Substitutions in an antibody Fv against a rhodanese domain-containing protein

The target is a rhodanese domain-containing protein from Campylobacterota: MKKIIFIMMIGVSLMAQFKTISTSDVEQIVKDGKIAIIDIRRADEFKQYGTIKGSHKLTFFDSKGAYDIQKWMAKFTKIVKTKDTPFVLVCAHANRTKAVGRFLNENGYTNVQELDGGINYGWIDKGKKTVK

The starting Fv is: VH: DVQLQESGPSLVKPSQTLSLTCSVTGDSRRIGFLSWIRKFPGNRLEYMGYVDSDGDTSYNPSLKSRISITRDTSKNQYYLDLNSVTTEDTATYYCANLFLEYWGQGTLVTVSA VL: DIVLTQSPATLSVTPGNSVSLSCRASQSVYNVLHWYQQKSHESPRLLIKFIKKLESGIPSRFSGSGSGTDFTLSINSVETEDFGMYFCQQSVTSNPTFGGGTKLEIK

Computed backbone of the complex, before any changes:
């Protein structure tokens, strides 16, 4: 009985989870300034719509849909220095961040988060400001 | 759980367009990106390309002049069009998610005069 | 394109024995190297992702190893259900490629 419960609790705690967090959670993160926000959109999207204040601009999929995981990770690890460091991924509608977030989680990043609805639905449409 | 199912014609004539549908059932949010892959006679696998939820695509350069991958989010359906087919396009066609974790059952398409 | 070369092309084994299947990449694939099993008339089944991570529901007799350009799929104590085709696959860039496969067959 105790060993079964203990194993289940250990199993749950050892499985890193990729979380979707709210607009209000990200507002608090911006206010605190302690957790990196990584915007993986294209450069044209940054220019057109702006970014959440303090975001790191780190495009994953270019204008042709191409990616290079080795090159992207070399830049990403300069921002997120350990696999336990929390961070928030942002894209337009939270679709690109689901793909990239799952990849990072599968590669041992234990505190992967994304903004619910992305910047368009989860920030701009909710009347929150961006910076250009 | 999520399920993927390919459908379309099993026989296409040379020079025509091969058109296939991938229907997604279950938790369609797990798909996000939809890829097409084909397996030739002789067991060679070729990645064809993907479309994401926003309609953005990436194609295998060897196919880019002939391939179109599109989607209809209201139907949870994804489409492959391959133009100007030849007998060398005879293969089993699969749809899968971006990282190829969930595959459809595959559909054999024969290109024959 | 990143070429994945699998060897041997065919491997004959008696159930209960162990085997290793090789995949060599023409250039570094970071860690984005995966292994699939495909039996006749079935779709590919993911076995191992990211060189060595066993997919949920795959028996522990399967394991992966390697780094850089040289990778190995190991099957400890082969069972009759393991016979079929095995493919390695890389997705380090947006042009994924597959190896030519190794056929595992009963000796």
């Amino acid at each position: 009985m105790k060993k079964i419960i203990f194993i289940m609790m250990i199993g749950v705690s050892l499985m890193a989870q990729f979380k979707t967090i709210s607009t209000s959670d990200v507002e608090q993160i911006v206010k605190d300034g302690k957790i990196a926000i990584i915007d993986i959109r294209r450069a044209d999207e940054f220019k057109q719509y702006g970014t959440i204040k303090g975001s790191h601009k780190l495009t994953f999929f270019d204008s042709k849909g191409a990616y290079d995981i080795q090159k992207w990770m070399a830049k990403f690890t300069k921002i997120v220095k350990t696999k336990d460091t929390p961070f928030v991924l942002v894209c337009a509608h939270a679709n690109r961040t689901k793909a990239v977030g799952r990849f990072l989680n599968e590669n041992g990043y234990t505190n992967v988060q994304e903004l619910d609805g992305g910047i368009n639905y989860g920030w701009i449409d909710k009347g929150k400001k961006t910076v250009k | 759980d999520v399920q993927l199912q390919e459908s379309g014609p099993s026989l296409v004539k040379p020079s025509q367009t091969l058109s296939l549908t991938c229907s997604v059932t279950g938790d369609s949010r797990r798909i996000g990106f939809l890829s097409w892959i084909r397996k030739f006679p002789g067991n060679r696998l070729e990645y064809m390309g993907y479309v994401d939820s926003d309609g953005d695509t990436s194609y295998n350069p060897s196919l880019k002049s002939r391939i179109s991958i599109t989607r209809d989010t209201s139907k949870n359906q994804y489409y492959l069009d391959l133009n100007s087919v030849t007998t060398e396009d005879t293969a089993t066609y699969y749809c899968a998610n971006l990282f190829l974790e969930y595959w459809g059952q595959g559909t054999l398409v024969t290109v024959s005069a | 394109d990143i070429v994945l070369t699998q060897s041997p092309a065919t491997l004959s084994v008696t159930p209960g024995n162990s085997v290793s299947l090789s995949c060599r990449a023409s250039q570094s694939v970071y860690n984005v190297l995966h292994w699939y099993q495909q039996k006749s008339h079935e779709s590919p089944r993911l076995l191992i992702k990211f060189i060595k991570k066993l997919e949920s529901g795959i028996p522990s007799r399967f394991s992966g190893s390697g780094s850089g350009t040289d990778f190995t799929l190991s099957i400890n104590s082969v069972e009759t259900e393991d016979f079929g085709m095995y493919f390695c696959q890389q997705s380090v860039t947006s042009n994924p490629t597959f190896g030519g496969g190794t056929k595992l067959e009963i000796k």

The site has a hydrophobic patch (Phe61, Tyr67, Ile69, Met73, Ala99, Phe103), a loop with accessible backbone from Lys64 to Asp68, and polar residues including Arg42, His93, Asn95, Arg102 and Glu106. Binder residues are labelled HC or LC for heavy or light chain, unlabelled residues are the target's, and numbering is sequential along each chain. All structures and binding changes here are computed predictions, not measurements.

Assuming the binder acquires HC Phe99Val + LC Lys53Arg, the complex is predicted to be far less stable. HC Phe99 rests against target Phe103, whereas valine finds no lasting partner. LC Arg53 keeps the salt bridge to Glu106 but drops the hydrogen bond to its backbone. The pose shifts, and HC Phe33 leaves Phe61, Arg96 and Ala99, plausibly because an aromatic anchor is gone. The starting Fv remains the working design, meaning the best so far.

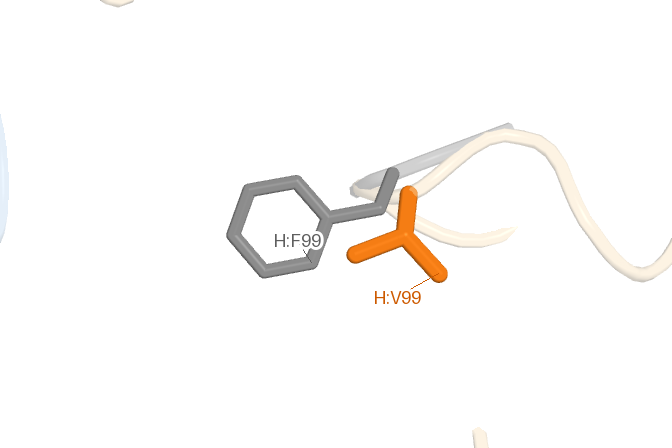
HC Phe99Val, with the old binder overlaid on the new pose, the old side chain gray, the new one orange, and no target residue (blue in other close-ups) near enough to draw. The close-ups each come from a single predicted structure, whose polar contacts are dashed; the discussion ignores those that don't recur across predictions.

HC Gly32His + HC Ser53Arg favors binding in the model. Glycine has no steady contact, while histidine hydrogen-bonds to target Asn95 and lies against both it and Lys98. HC Arg53 meets Asn95 as serine did. The histidine's added reach is a likely contributor, though the pair is not separated. Both enter the working design.

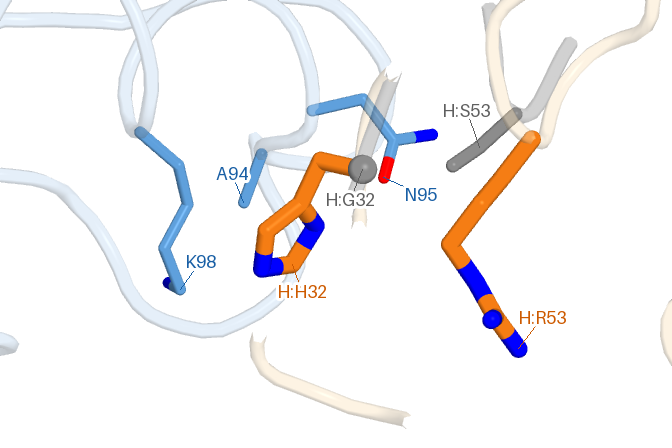
HC Gly32His and HC Ser53Arg beside target Ala94, Asn95 and Lys98.

The variant bearing HC Leu98Arg + LC Thr93Phe is predicted to stick far worse than the working design and is dropped. HC Leu98 had touched target Phe61, and LC Thr93 had contacted Asp68 and bonded to Tyr67 through its backbone. The variant cannot be placed reliably, so its contacts are unknown. A charge beside the hydrophobic patch is one possible cause.

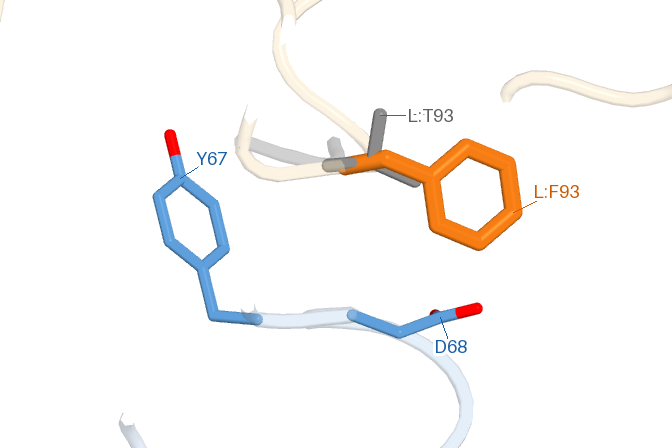
LC Thr93Phe, overlaid on the earlier design's pose, with target Tyr67 and Asp68.

HC Arg53Leu + HC Leu98Asn + LC Ser94Thr greatly weakens predicted binding. The Fv adopts a different pose, with HC Leu53 at target Lys2 instead of Asn95. The polar HC Asn98 gives up Phe61, and LC Thr94 stays against Ala66 and Tyr67 but loses serine's hydrogen bonds to the Tyr67 backbone. With so much moving, no single substitution can be blamed, and none is kept.

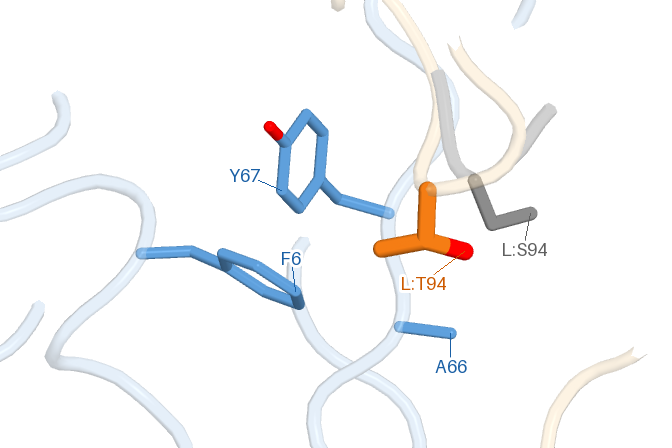
LC Ser94Thr, with the old binder overlaid on the new pose, near target Phe6, Ala66 and Tyr67.

With HC Ser58Phe + LC Pro96Ile, the complex is expected to be more stable. Serine reaches only target Gly65, while phenylalanine covers Ala66 too. Such small residues leave backbone exposed, which may suit a flat ring. LC Ile96 grazes Tyr67, where proline had no steady contact. Both are carried forward, despite the loss of the LC Lys53 salt bridge to Glu106 and the LC Thr93 bond to Tyr67.

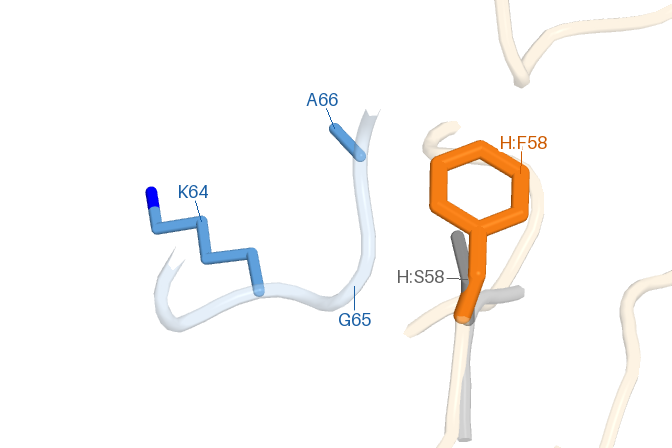
HC Ser58Phe with target Lys64, Gly65 and Ala66.

LC Ser91Leu + LC Ser94Tyr is predicted to disfavor binding and is set aside. LC Leu91 retains the bond to target Tyr67, which uses the binder's backbone. LC Tyr94 also keeps its main-chain pairing with Tyr67, but loses serine's packing and additional hydrogen bond there. A small hydroxyl side chain seems to fit this loop better than a bulky one.

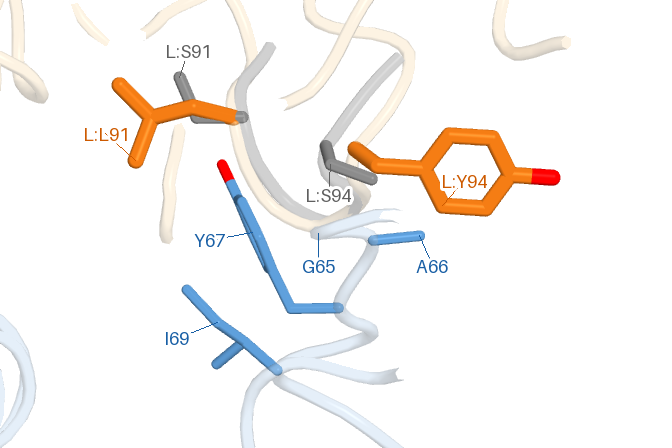
LC Ser94Tyr and LC Ser91Leu with target Gly65, Ala66, Tyr67 and Ile69.

The variant carrying HC Arg53Thr + HC Asp54Ser + LC Val32Tyr is modelled to hold less well than the working design. HC Thr53 gains a hydrogen bond to target Asn95, and LC Tyr32 adds one to Gln70. However, HC Ser54 loses aspartate's bonds to His93 and Asn95, LC Ser28 releases Gln70, and LC Tyr30 leaves Ile69 and Met73. The new tyrosine may be displacing useful neighbors.

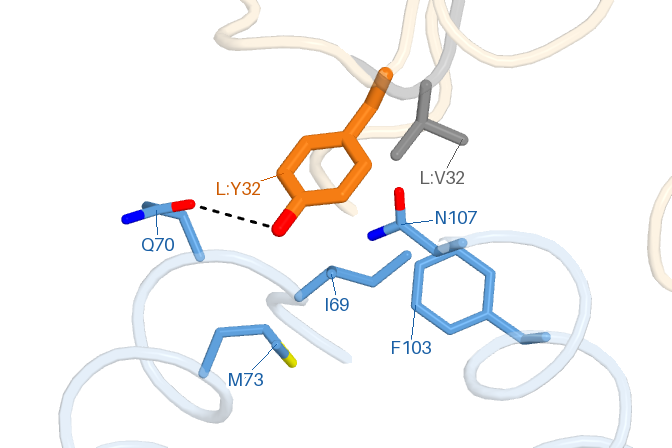
LC Val32Tyr among target Ile69, Gln70, Met73, Phe103 and Asn107.

HC Tyr50His + LC Ser94Pro weakens computed binding, so the working design stands. HC Tyr50 lies against target Phe61 and Gly65 and bonds to the Gly65 backbone, and the shorter histidine holds none of this. LC Pro94 still touches Ala66 and Tyr67 but, lacking both an amide hydrogen and a hydroxyl, loses the bonds to Tyr67. Either change could loosen the loop.

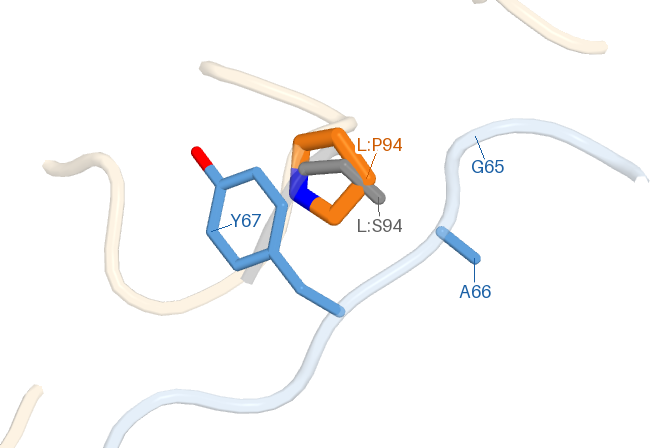
LC Ser94Pro with target Gly65, Ala66 and Tyr67.

Given HC Asp54Lys + HC Leu98Phe + LC Ser91Tyr, the complex is predicted to be about as stable as before. HC Leu98 by now only brushes target Ala99, whereas phenylalanine engages Phe61, Tyr67 and Ala99. LC Tyr91 keeps its backbone bond and adds contact with Ile69. HC Lys54 still touches His93 but forfeits the bonds to His93 and Asn95. Gains and losses may cancel, and nothing is adopted.

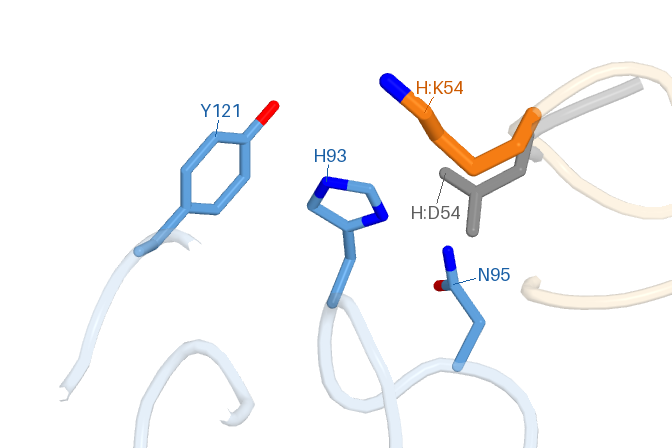
HC Asp54Lys with target His93, Asn95 and Tyr121.

HC Thr57Arg + HC Glu101Leu disfavors modelled binding and is not kept. Either residue at HC 57 merely skims target Lys64 and Gly65. Leucine removes HC Glu101's proximity to the like-charged Glu106, but also its salt bridge to Arg102. Losing that charge pair is the likeliest cost, although HC Tyr50 and LC Tyr30 also lose some packing.

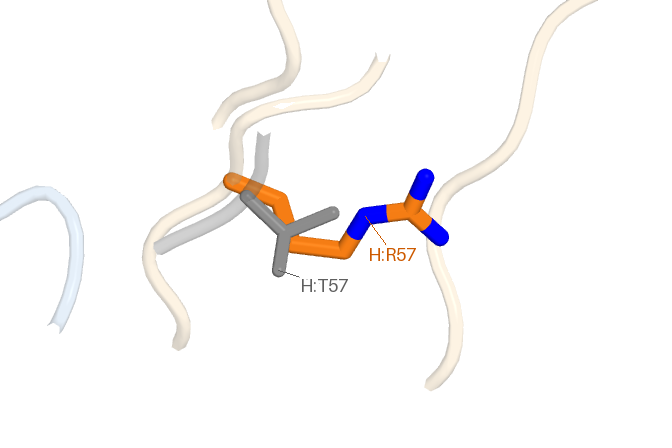
HC Thr57Arg, with no target residue near enough to draw.

The variant with HC His32Gln + HC Phe33Trp + HC Asp54Thr is expected to bind less well than the working design. Tryptophan keeps phenylalanine's contacts and adds target Asn95. Glutamine, though, loses histidine's bond to Asn95 and its contact with Lys98, while threonine lets go of His93 and Asn95. HC Tyr50 also slips off Phe61. The larger ring apparently fails to compensate, or itself disturbs the fit.

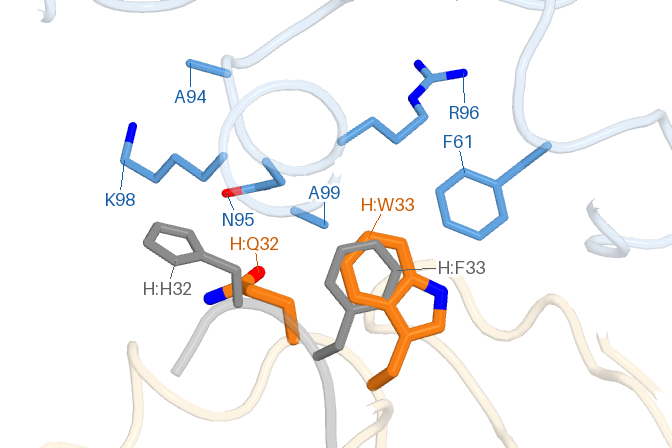
HC Phe33Trp and HC His32Gln with target Phe61, Asn95, Arg96, Lys98 and Ala99.

HC Asp54Glu + LC Asn31Asp + LC Thr93Ser lowers predicted affinity and is discarded. Glutamate keeps target His93 and gains a salt bridge to Arg96, but loses the Asn95 bond. LC Asp31 no longer bonds to Asn107, LC Phe50 loses contact with that residue, and LC Ser93 only grazes Asp68, where threonine packed. A new salt bridge seems insufficient against these scattered losses.

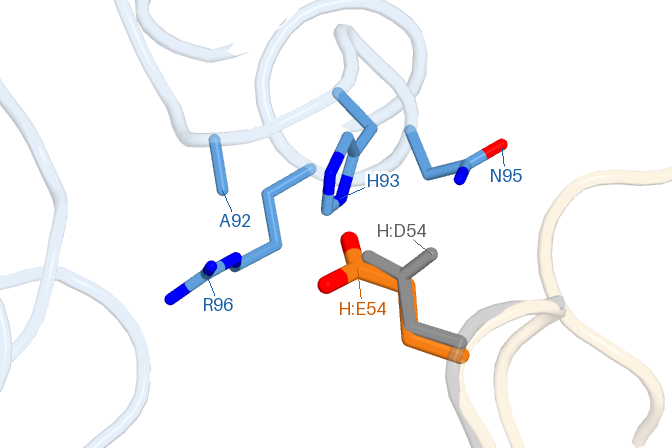
HC Asp54Glu with target Ala92, His93, Asn95 and Arg96.

If the binder takes LC Asn31Asp + LC Ser91Ala + LC Ser94Pro, the modelled complex is less stable, and the working design is unchanged. This time LC Asp31 keeps the bond to target Asn107, and LC Ala91 preserves the backbone bond to Tyr67. Proline again removes LC Ser94's hydrogen bonds, and HC Phe58 again leaves Ala66, making proline the leading suspect.

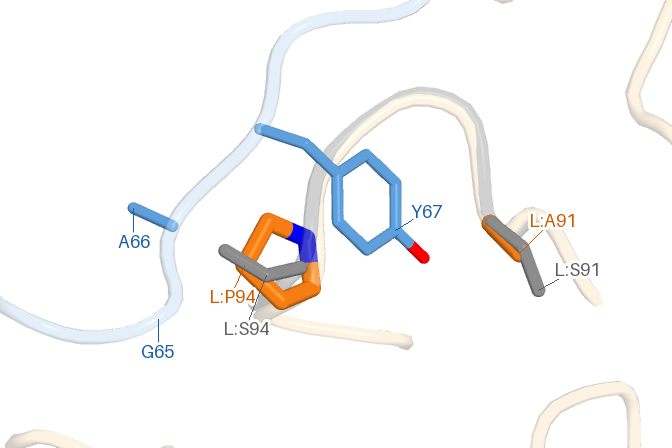
LC Ser94Pro and LC Ser91Ala with target Gly65, Ala66 and Tyr67.

HC His32Leu + LC Ile96Val has a roughly neutral influence on predicted binding and is not adopted. Leucine gives up target Asn95 but stays against Lys98, and valine brushes Tyr67 much as isoleucine does. This suggests that packing against Lys98 may matter more at HC 32 than histidine's hydrogen bond.

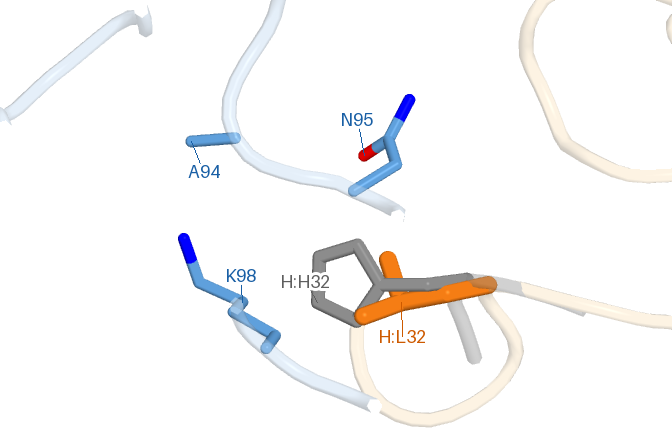
HC His32Leu with target Ala94, Asn95 and Lys98.

The variant bearing HC Asp52Asn + HC Leu98Phe + HC Glu101Asp is predicted to stick better than the working design, and all three are kept. Phenylalanine again turns a glancing contact with target Ala99 into packing against Phe61, Tyr67 and Ala99, now with HC Asp54 intact. The shorter HC Asp101 holds the Arg102 salt bridge without sitting close to Glu106. HC 52 remains marginal, with asparagine just reaching Arg96. Fuller packing and less repulsion probably help, though their shares are unknown.

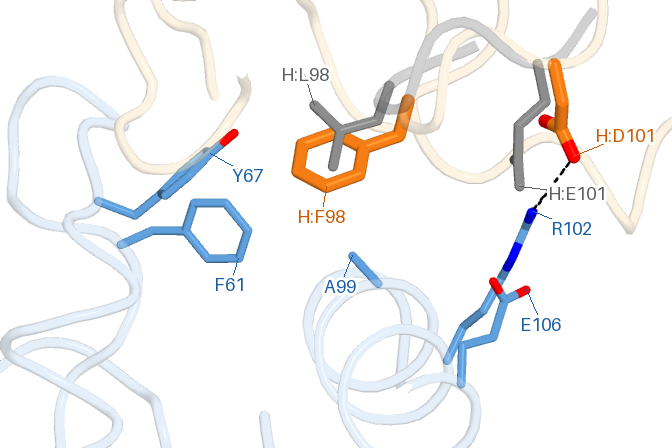
HC Leu98Phe and HC Glu101Asp with target Phe61, Tyr67, Ala99, Arg102 and Glu106.

This is the best design overall, with a confidently modelled interface and far better predicted binding than the start: VH: DVQLQESGPSLVKPSQTLSLTCSVTGDSRRIHFLSWIRKFPGNRLEYMGYVNRDGDTFYNPSLKSRISITRDTSKNQYYLDLNSVTTEDTATYYCANFFLDYWGQGTLVTVSA VL: DIVLTQSPATLSVTPGNSVSLSCRASQSVYNVLHWYQQKSHESPRLLIKFIKKLESGIPSRFSGSGSGTDFTLSINSVETEDFGMYFCQQSVTSNITFGGGTKLEIK

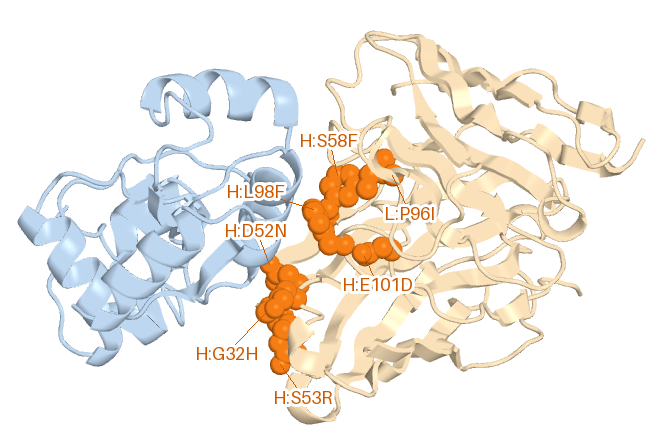
The final complex, with the target pale blue, the binder pale orange and side chains that differ from the start as orange spheres.

For this target, the predictions favor aromatic cover of the hydrophobic patch: phenylalanines at HC 33, HC 98, HC 99 and LC 50, with LC Tyr30 over Ile69 and Met73. Along the target loop, they favor HC Tyr50 and HC Phe58 at Gly65, the LC Val92 backbone paired with Ile69, and a small hydrogen-bonding serine at LC 94. Around the edge, they favor a side chain at HC 32 that reaches Lys98, HC Asp54 at His93 and Asn95, and matched charges: HC Asp56 with Arg42, HC Asp101 with Arg102, and LC Lys49 with Glu106.

Since every variant combines substitutions, the cautions are inferences too. The predictions argue against polar or charged residues at HC 98, smaller side chains at HC 50 or HC 99, removing the acid at HC 101, and replacing HC Asp54 or LC Ser94.